# Mutating a minibinder against an M67 family peptidase

The target was an M67 family peptidase from bacteria.

Target sequence: MPDALWLSPAHLDAIIEHARIHKPLEACGILAGDGEGRVREVFLMDNAEHSPTLYMMDSREQFRVFDEIDREGLELVAIFHSHPHSPAVPSPRDCELAFYPDALYLIVSLMDEQPDCHAYRIVDNQVEEAEIVVTGEDELP

Starting binder sequence: DLSREELEELLRRNERRARRLKQLLVWLMRQYEVAEEIYDERFEDRDPDDDDEEEERRWERYLANMKEDIAEVMRKWERVRRRVRELRRRLRQ

Backbone model:
């Protein structure tokens, strides 16, 4: 399990824009990459719940995305979702929905005009903050 | 006819595929359990004044679709497992 979430400015911009487009509903998606926490691909997804306080990813879309991740030789790195009107802190519900124990959880808050992003490790209802490192793709080997 | 090396590579690919399908199956089953709990809590003790009939039907549809998707992933996993057993048998001969 990686200690940090590594992504490019373009990845982060896409995630934030997706969250903005869906406001006031929660947005969600999947981040894939290498086993060292480096994001290579962002899968922007629709929230099947259509809710401002809950996200649920469609199971057929999850299967399609995981199948694509496998075909590309990538791994699941993180799940992201947005909080349109609350801080970037996991709620008790977010902890219940943390089904992927090996993934990080990136939360984008749009509570304030300036987006606020935090990443977390969530295992057995234990929450530990992880670092977000924004870097260009040319710094990868 | 495939060479031994080609059979070994095909086995490794199918073993990875089987493992990933099983992992997805486990995750979807956990999601179904939690979604079912949310549904039960939300609509079991319903207030007749609540405006949630459409939401209840949407949740029922979501649960039904997830159950069908789990069954499909399980069938795919079973097919890949059968292929793995066949490849292992051929490599032992």
């Amino acid at each position: 399990m990686p200690d940090a979430l590594w992504l490019s400015p373009a990845h982060l911009d896409a995630i934030i824009e997706h969250a903005r487009i869906h406001k006031p509903l929660e947005a969600c998606g999947i981040l894939a990459g290498d086993g060292e926490g480096r994001v290579r691909e962002v899968f922007l997804m629709d929230n099947a719940e259509h809710s401002p306080t809950l996200y649920m990813m469609d199971s057929r879309e999850q299967f399609r995305v995981f199948d694509e991740i496998d075909r590309e030789g990538l791994e699941l790195v993180a799940i992201f979702h947005s909080h349109p009107h609350s801080p970037a802190v996991p709620s008790p519900r977010d902890c219940e929905l943390a089904f992927y124990p090996d993934a990080l959880y990136l939360i984008v808050s749009l509570m304030d005009e300036q987006p606020d992003c935090h990443a977390y490790r969530i295992v057995d209802n234990q929450v530990e903050e992880a670092e977000i490192v924004v870097t260009g793709e040319d710094e990868l080997p | 006819d495939l060479s031994r090396e080609e059979l070994e590579e095909l086995l490794r690919r199918n073993e990875r595929r089987a493992r990933r399908l099983k992992q997805l199956l486990v995750w979807l089953m956990r999601q179904y359990e939690v979604a079912e709990e949310i549904y039960d809590e939300r609509f079991e003790d319903r207030d007749p004044d609540d405006d949630d009939e459409e939401e209840e039907r949407r949740w029922e549809r979501y649960l039904a679709n997830m159950k069908e998707d789990i069954a499909e992933v399980m069938r795919k996993w079973e097919r890949v497992r059968r292929r793995v057993r066949e490849l292992r048998r051929r490599l032992r001969q």

Every structure and outcome here came from predicting and scoring the interface computationally, not from measurement.

## Glutamine 31 to phenylalanine, tyrosine 62 to threonine, asparagine 65 to glutamine, valine 73 to glutamine

This candidate scored far below the start, which remained the working design. The binder's Gln31, on helix 1, had hydrogen-bonded to target Gln62. On helix 2, Tyr62 had rested against target Ala48 and Met56, and Val73 against target Phe63. The mutant could not be placed reliably, so its contacts were unknown.

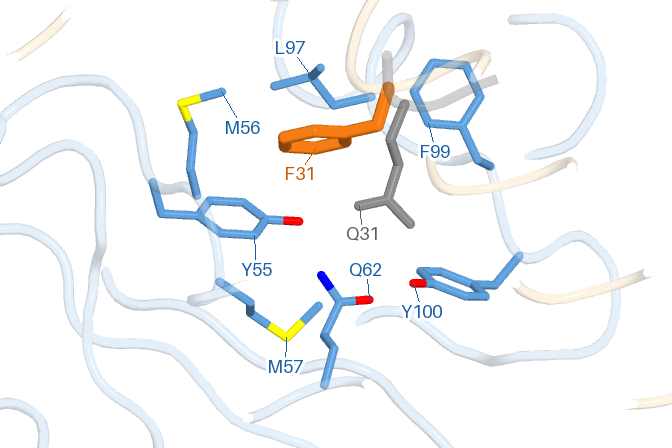
Glutamine 31 to phenylalanine near target Met56 and Gln62, with the old side chain gray, the new one orange and target residues blue. Only one of the repeated predictions is pictured each time, with dashes for its possible hydrogen bonds; the text counts only contacts that most of the models share.

## Leucine 21 to methionine, leucine 24 to alanine, glutamine 31 to isoleucine, alanine 35 to aspartate

These mutations were expected to reduce affinity sharply, and they left the binder's position uncertain. Its Leu24 had covered target Phe63 and Phe66, while Ala35 had met target Met56. Shrinking the leucine and putting a charge beside methionine may both have spoiled hydrophobic packing.

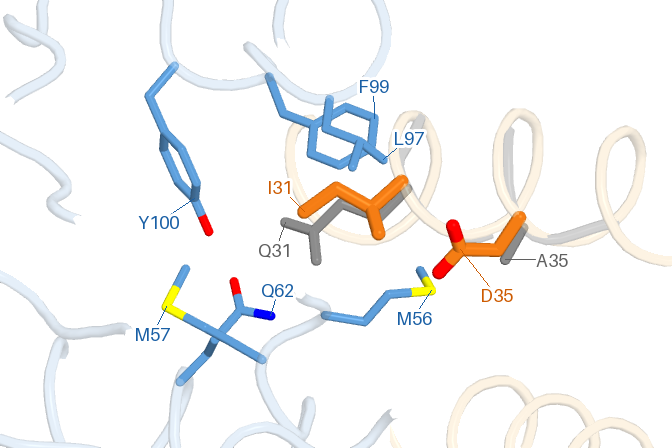
Glutamine 31 to isoleucine and alanine 35 to aspartate, overlaid on the earlier pose near target Met56 and Gln62.

## Arginine 20 to tyrosine, tryptophan 59 to tyrosine

The pair made a much poorer predicted binder. It gave up binder Arg20's salt bridge to target Asp70 and shrank the ring that had lain against target Glu49. No dependable structure showed what either tyrosine did instead.

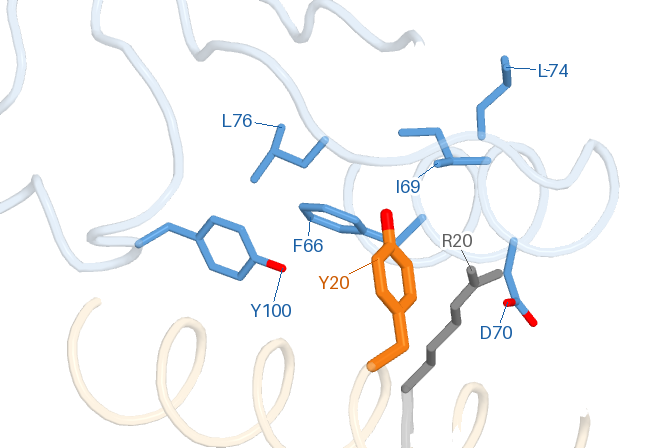
Arginine 20 to tyrosine beside target Phe66, Ile69 and Asp70.

## Isoleucine 38 to tyrosine

This single mutation was inferior by the score. Binder Ile38 had leaned on target Arg93, whereas tyrosine lay against target Glu49 and hydrogen-bonded to it. Elsewhere, binder Arg20 gained a salt bridge to target Glu75, and binder Glu72 lost its bridge to target Arg60. The new polar contacts apparently did not repay the losses.

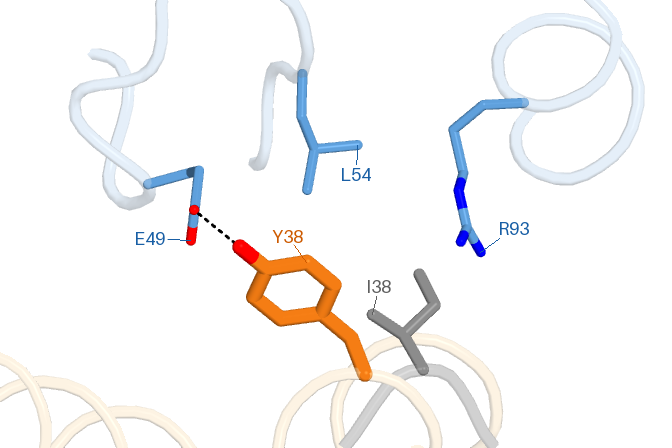
Isoleucine 38 to tyrosine among target Glu49, Leu54 and Arg93.

## Leucine 24 to glutamine, glutamine 31 to tyrosine, arginine 58 to lysine, tyrosine 62 to glutamate

The candidate scored below the working design and gave no trustworthy complex. The binder's new Gln24 and Glu62 put polar groups where larger hydrophobic surfaces had met the target's phenylalanines and Met56. Burying such groups costs them their water, a possible reason for the decline.

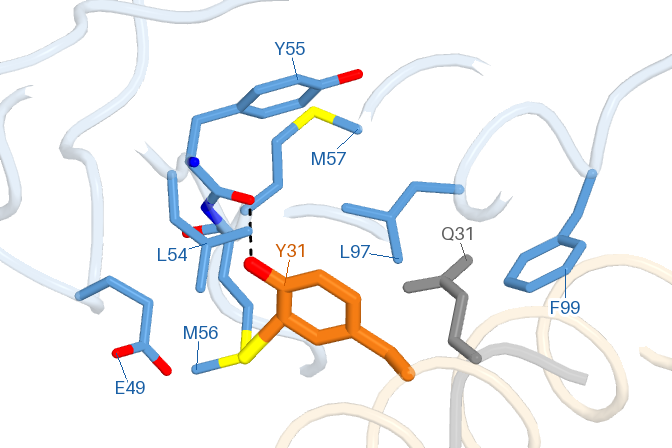
Glutamine 31 to tyrosine near target Met56, Leu97 and Phe99.

## Arginine 20 to aspartate, leucine 24 to serine

Predicted affinity fell steeply, and the binding geometry was unresolved. Aspartate would bring a negative charge toward the target's Asp70, where arginine had been attracted, while serine was probably too small and polar to cover target Phe63 and Phe66.

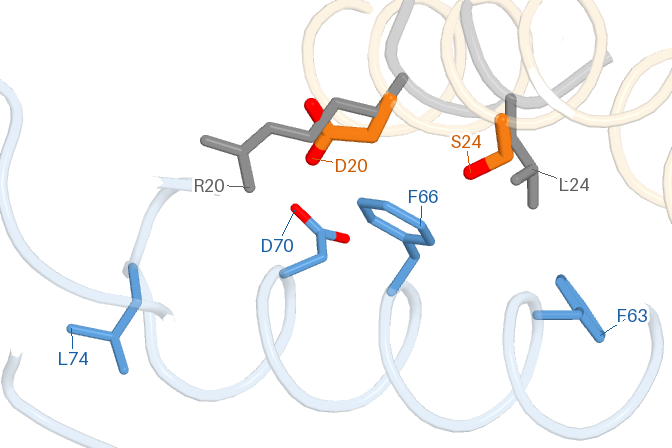
Arginine 20 to aspartate and leucine 24 to serine, overlaid on the earlier pose near target Phe63, Phe66 and Asp70.

## Arginine 17 to histidine, tryptophan 27 to methionine, asparagine 65 to leucine, aspartate 69 to tryptophan

This combination was a poorer predicted binder. His17 lost arginine's salt bridges to target Asp67 and Asp70, and Met27 kept target Tyr100 but released Phe99. Leu65 reached target Arg60, while Trp69 traded polar bonds with target Ser59 and Arg60 for packing against Ser59, Gln62 and Phe63. The binder's Leu24, Leu28 and Gln31 also lost contacts, suggesting that helix 1 sat less snugly.

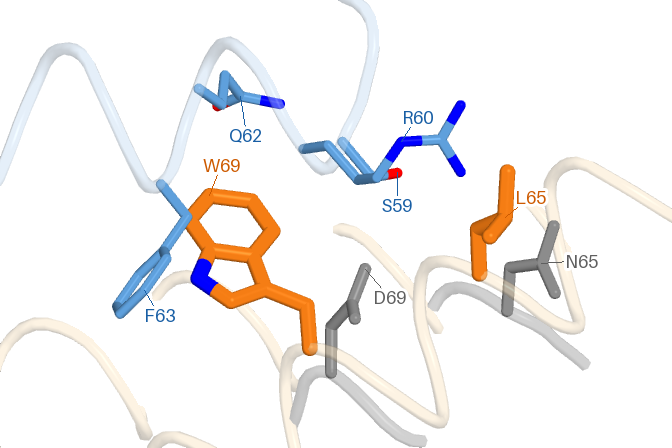
Aspartate 69 to tryptophan and asparagine 65 to leucine beside target Ser59, Arg60, Gln62 and Phe63.

## Arginine 17 to isoleucine

On its own, this mutation scored far below the working design. Isoleucine cannot form the salt bridges that arginine had made with target Asp67 and Asp70. Although the mutant's placement was unreliable, the result suggested that this charge pairing helped anchor helix 1.

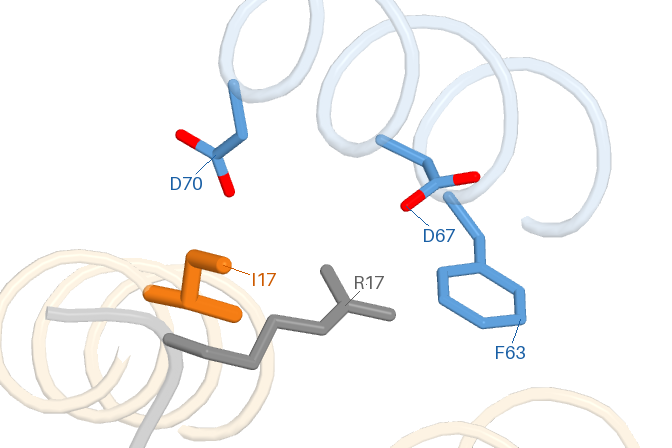
Arginine 17 to isoleucine near target Phe63, Asp67 and Asp70.

## Arginine 17 to lysine, tyrosine 62 to aspartate

Together these were expected to reduce affinity greatly, and no clear binding arrangement emerged. Lysine kept the binder's charge but lacked arginine's broad hydrogen-bonding tip, and aspartate removed the ring facing target Ala48 and Met56. Either could have been responsible.

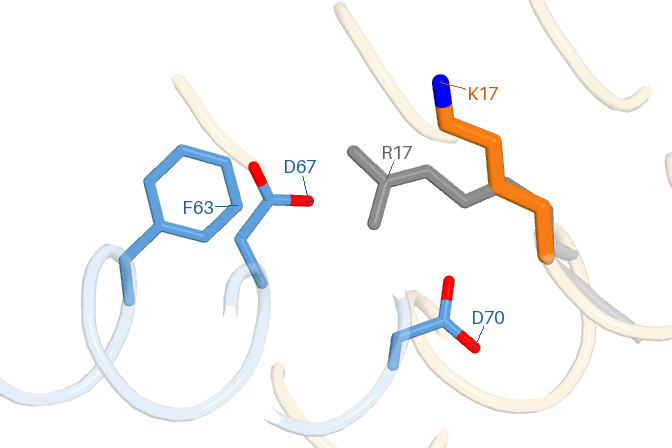
Arginine 17 to lysine, overlaid on the earlier pose near target Asp67 and Asp70.

## Leucine 24 to valine, glutamine 31 to leucine, tryptophan 59 to valine, methionine 66 to leucine

By the score, this candidate was far inferior, and its modelled position was doubtful. The valines may have fallen short of the target's phenylalanines and Glu49, and leucine could not reproduce glutamine's hydrogen bond to target Gln62. Binder Met66 had only grazed target Ser59.

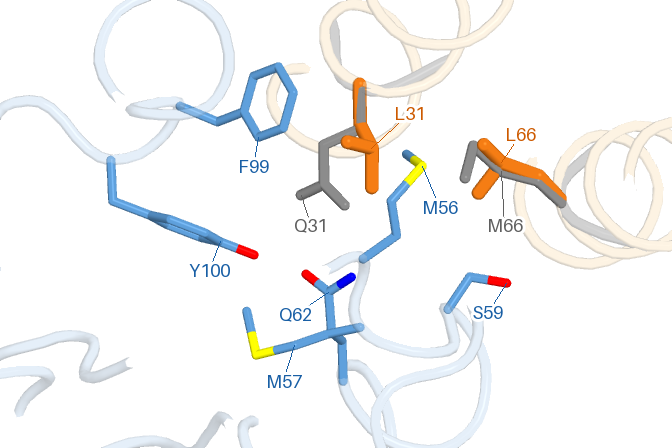
Glutamine 31 to leucine and methionine 66 to leucine, overlaid on the earlier pose near target Ser59 and Gln62.

## Arginine 58 to glutamine, tyrosine 62 to aspartate

The pair scored below the working design, still the starting sequence. Its contacts could not be established, but both mutations made the binder more negative around target Glu49, and aspartate again sacrificed the aromatic ring that had covered target Met56.

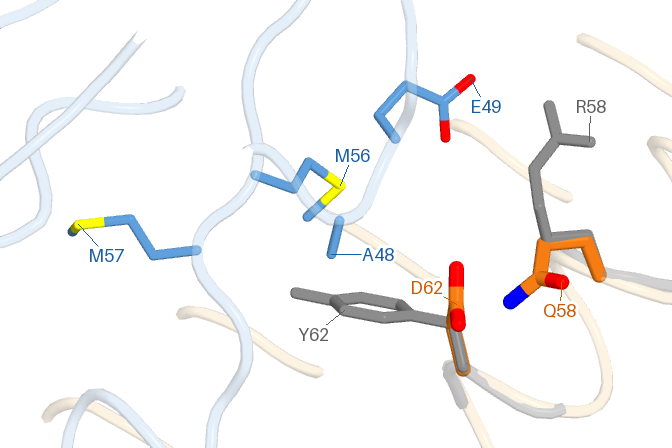
Tyrosine 62 to aspartate and arginine 58 to glutamine, overlaid on the earlier pose near target Ala48, Glu49 and Met56.

## Arginine 20 to leucine

This mutation was expected to enhance affinity greatly, and it entered the working design. Leucine gave up the salt bridge to target Asp70 but still touched that residue, and it also nestled against target Phe66 and Ile69. That patch apparently suited a compact hydrophobic side chain. The earlier tyrosine may have been too bulky, though it was never tested alone.

Nearby, binder Arg16 settled against target Gly73 and Glu75, and binder Arg19 formed a salt bridge with Glu75. Binder Arg17 lost its bridge to target Asp67.

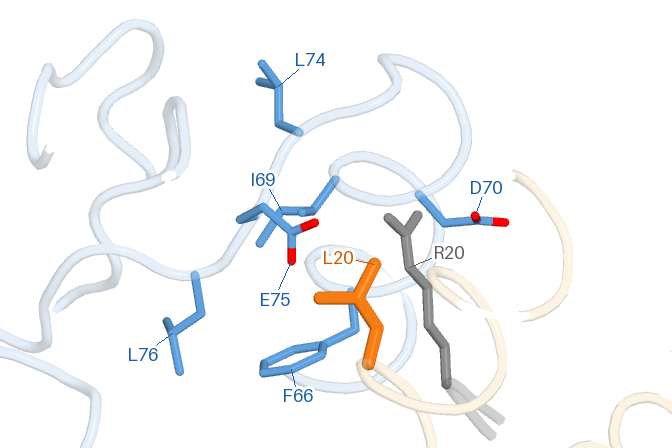
Arginine 20 to leucine beside target Phe66, Ile69 and Asp70.

## Arginine 16 to glutamine, glutamine 23 to alanine, glutamine 31 to leucine, tyrosine 62 to isoleucine

The result was a far poorer predicted binder than the new working design, with no credible placement. The mutations removed binder Arg16's charge pairing with target Asp70, trimmed the side chain facing target Tyr100, and ruled out binder Gln31's hydrogen bonds to target Gln62 and the Met57 backbone. Their individual costs could not be separated.

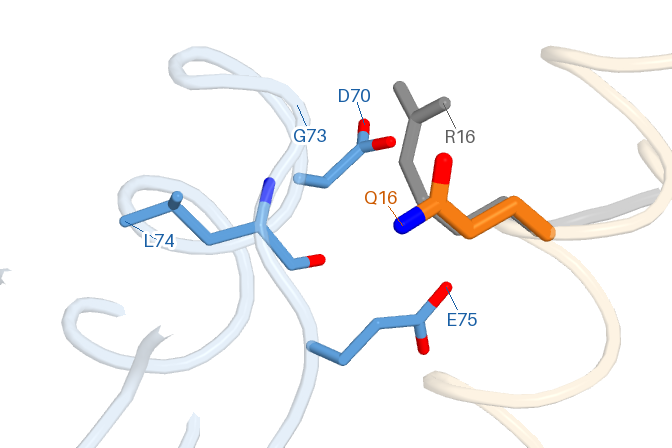
Arginine 16 to glutamine, overlaid on the earlier pose near target Asp70, Gly73 and Glu75.

## Glutamine 23 to tyrosine, arginine 30 to isoleucine, aspartate 69 to glutamine, valine 73 to serine

This set scored far below the working design. Binder Gln23 and Arg30 had lain against target Tyr100 and Phe99, respectively, while Asp69 had paired with target Arg60 and Val73 had touched target Phe63. The new complex was too uncertain to explain the drop.

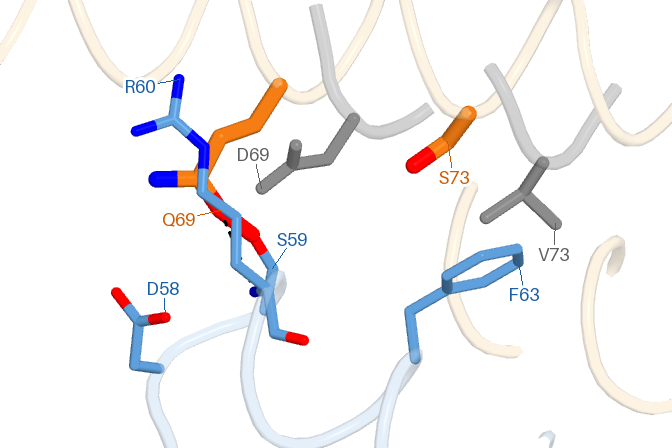
Aspartate 69 to glutamine and valine 73 to serine near target Ser59, Arg60 and Phe63.

## Arginine 16 to histidine, aspartate 69 to threonine

This candidate was superior by the score, and both mutations were kept. His16 left target Asp70, stayed against Gly73, and hydrogen-bonded to Glu75 and the Leu74 backbone. Binder Thr69 released target Arg60 but retained the hydrogen bond to Ser59 and added packing against Phe63. Close fit seemingly outweighed the lost salt bridges, although neither mutation could be credited alone.

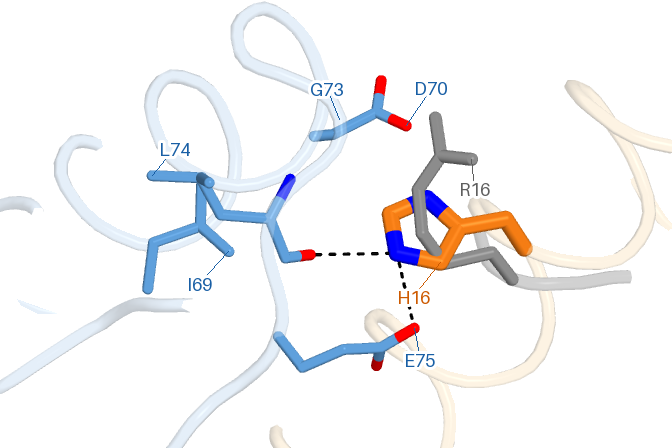
Arginine 16 to histidine beside target Gly73, Leu74 and Glu75.

## Leucine 20 to glutamine, glutamine 31 to leucine, alanine 35 to glycine, glutamate 72 to histidine

A large loss of affinity was predicted, and the binder found no convincing position. Glutamine put a polar group back by target Phe66 and Ile69, leucine removed the binder's hydrogen-bonding amide at 31, and glycine may have loosened helix 1. Binder Glu72 had rested on target Phe63.

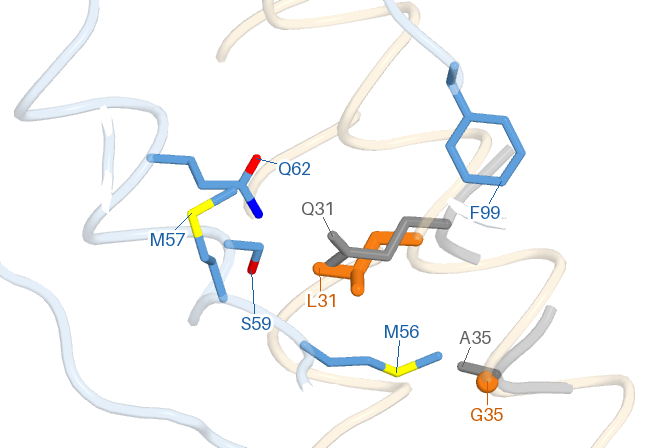
Glutamine 31 to leucine and alanine 35 to glycine, overlaid on the earlier pose near target Met56, Met57 and Gln62.

## Glutamine 23 to methionine, tryptophan 27 to isoleucine, tyrosine 62 to phenylalanine, methionine 66 to alanine

The candidate scored above the working design and replaced it. Met23 exchanged target Tyr100 for Phe66, Leu76 and Pro101. Binder Ile27 kept target Phe99 and Tyr100 and gained Phe66 and Pro101, giving up Met57, Leu97 and a hydrogen bond to Gln62. Binder Phe62 preserved the packing against target Ala48 and Met56, while Ala66 only brushed target Ser59, where methionine had packed.

Fuller coverage around target Phe66 plausibly outweighed the losses, which included binder Arg19's salt bridge and Thr69's hydrogen bond.

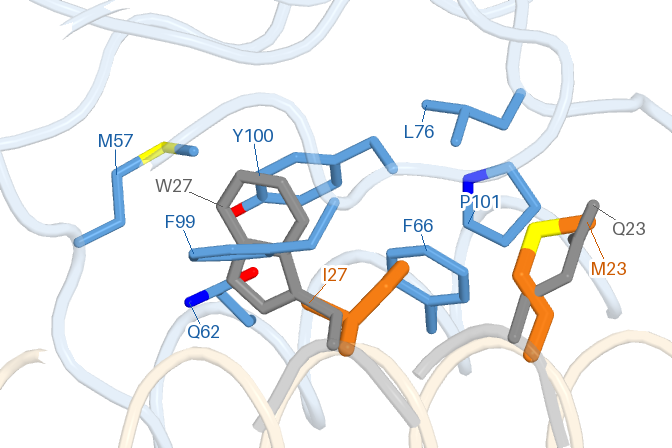
Tryptophan 27 to isoleucine and glutamine 23 to methionine among target Phe66, Leu76, Phe99, Tyr100 and Pro101.

## What this target wants from a binder

That last candidate was the best overall and scored far above the start. It carried His16, Leu20, Met23, Ile27, Phe62, Ala66 and Thr69.

Final binder sequence: DLSREELEELLRRNEHRARLLKMLLVILMRQYEVAEEIYDERFEDRDPDDDDEEEERRWERFLANAKETIAEVMRKWERVRRRVRELRRRLRQ

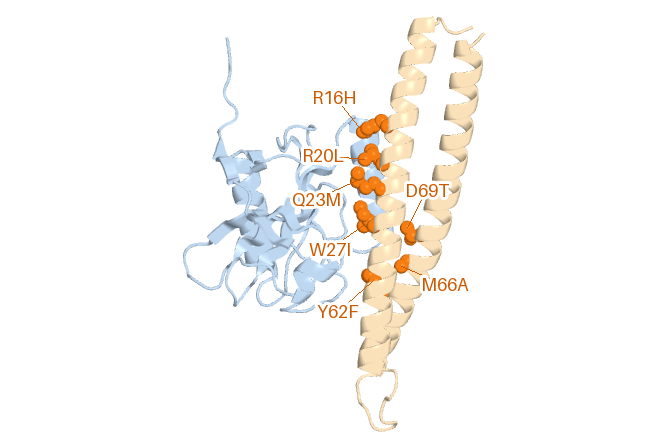
The whole final complex, with the target pale blue, the binder pale orange and side chains that differ from the start as orange spheres.

The predictions favored medium-sized hydrophobic side chains at binder positions 20, 23, 24 and 27, surrounding target Phe66, with the clearest evidence for Leu20. On helix 2, they favored an aromatic ring at 62 against target Met56, with Thr69 and Val73 against target Phe63. The preferred polar contacts were binder Arg17 with target Asp70, binder His16 with the target's Gly73 to Glu75 loop, and binder Gln31 with target Gln62 and the Met57 backbone.

The predictions argued against replacing the binder's Arg17 or Gln31, making Leu24 smaller or polar, removing the ring at 62, or putting tyrosine at 38. Only the warnings at 17 and 38 were backed by single mutations; the others were inferred from recurring losses in combinations.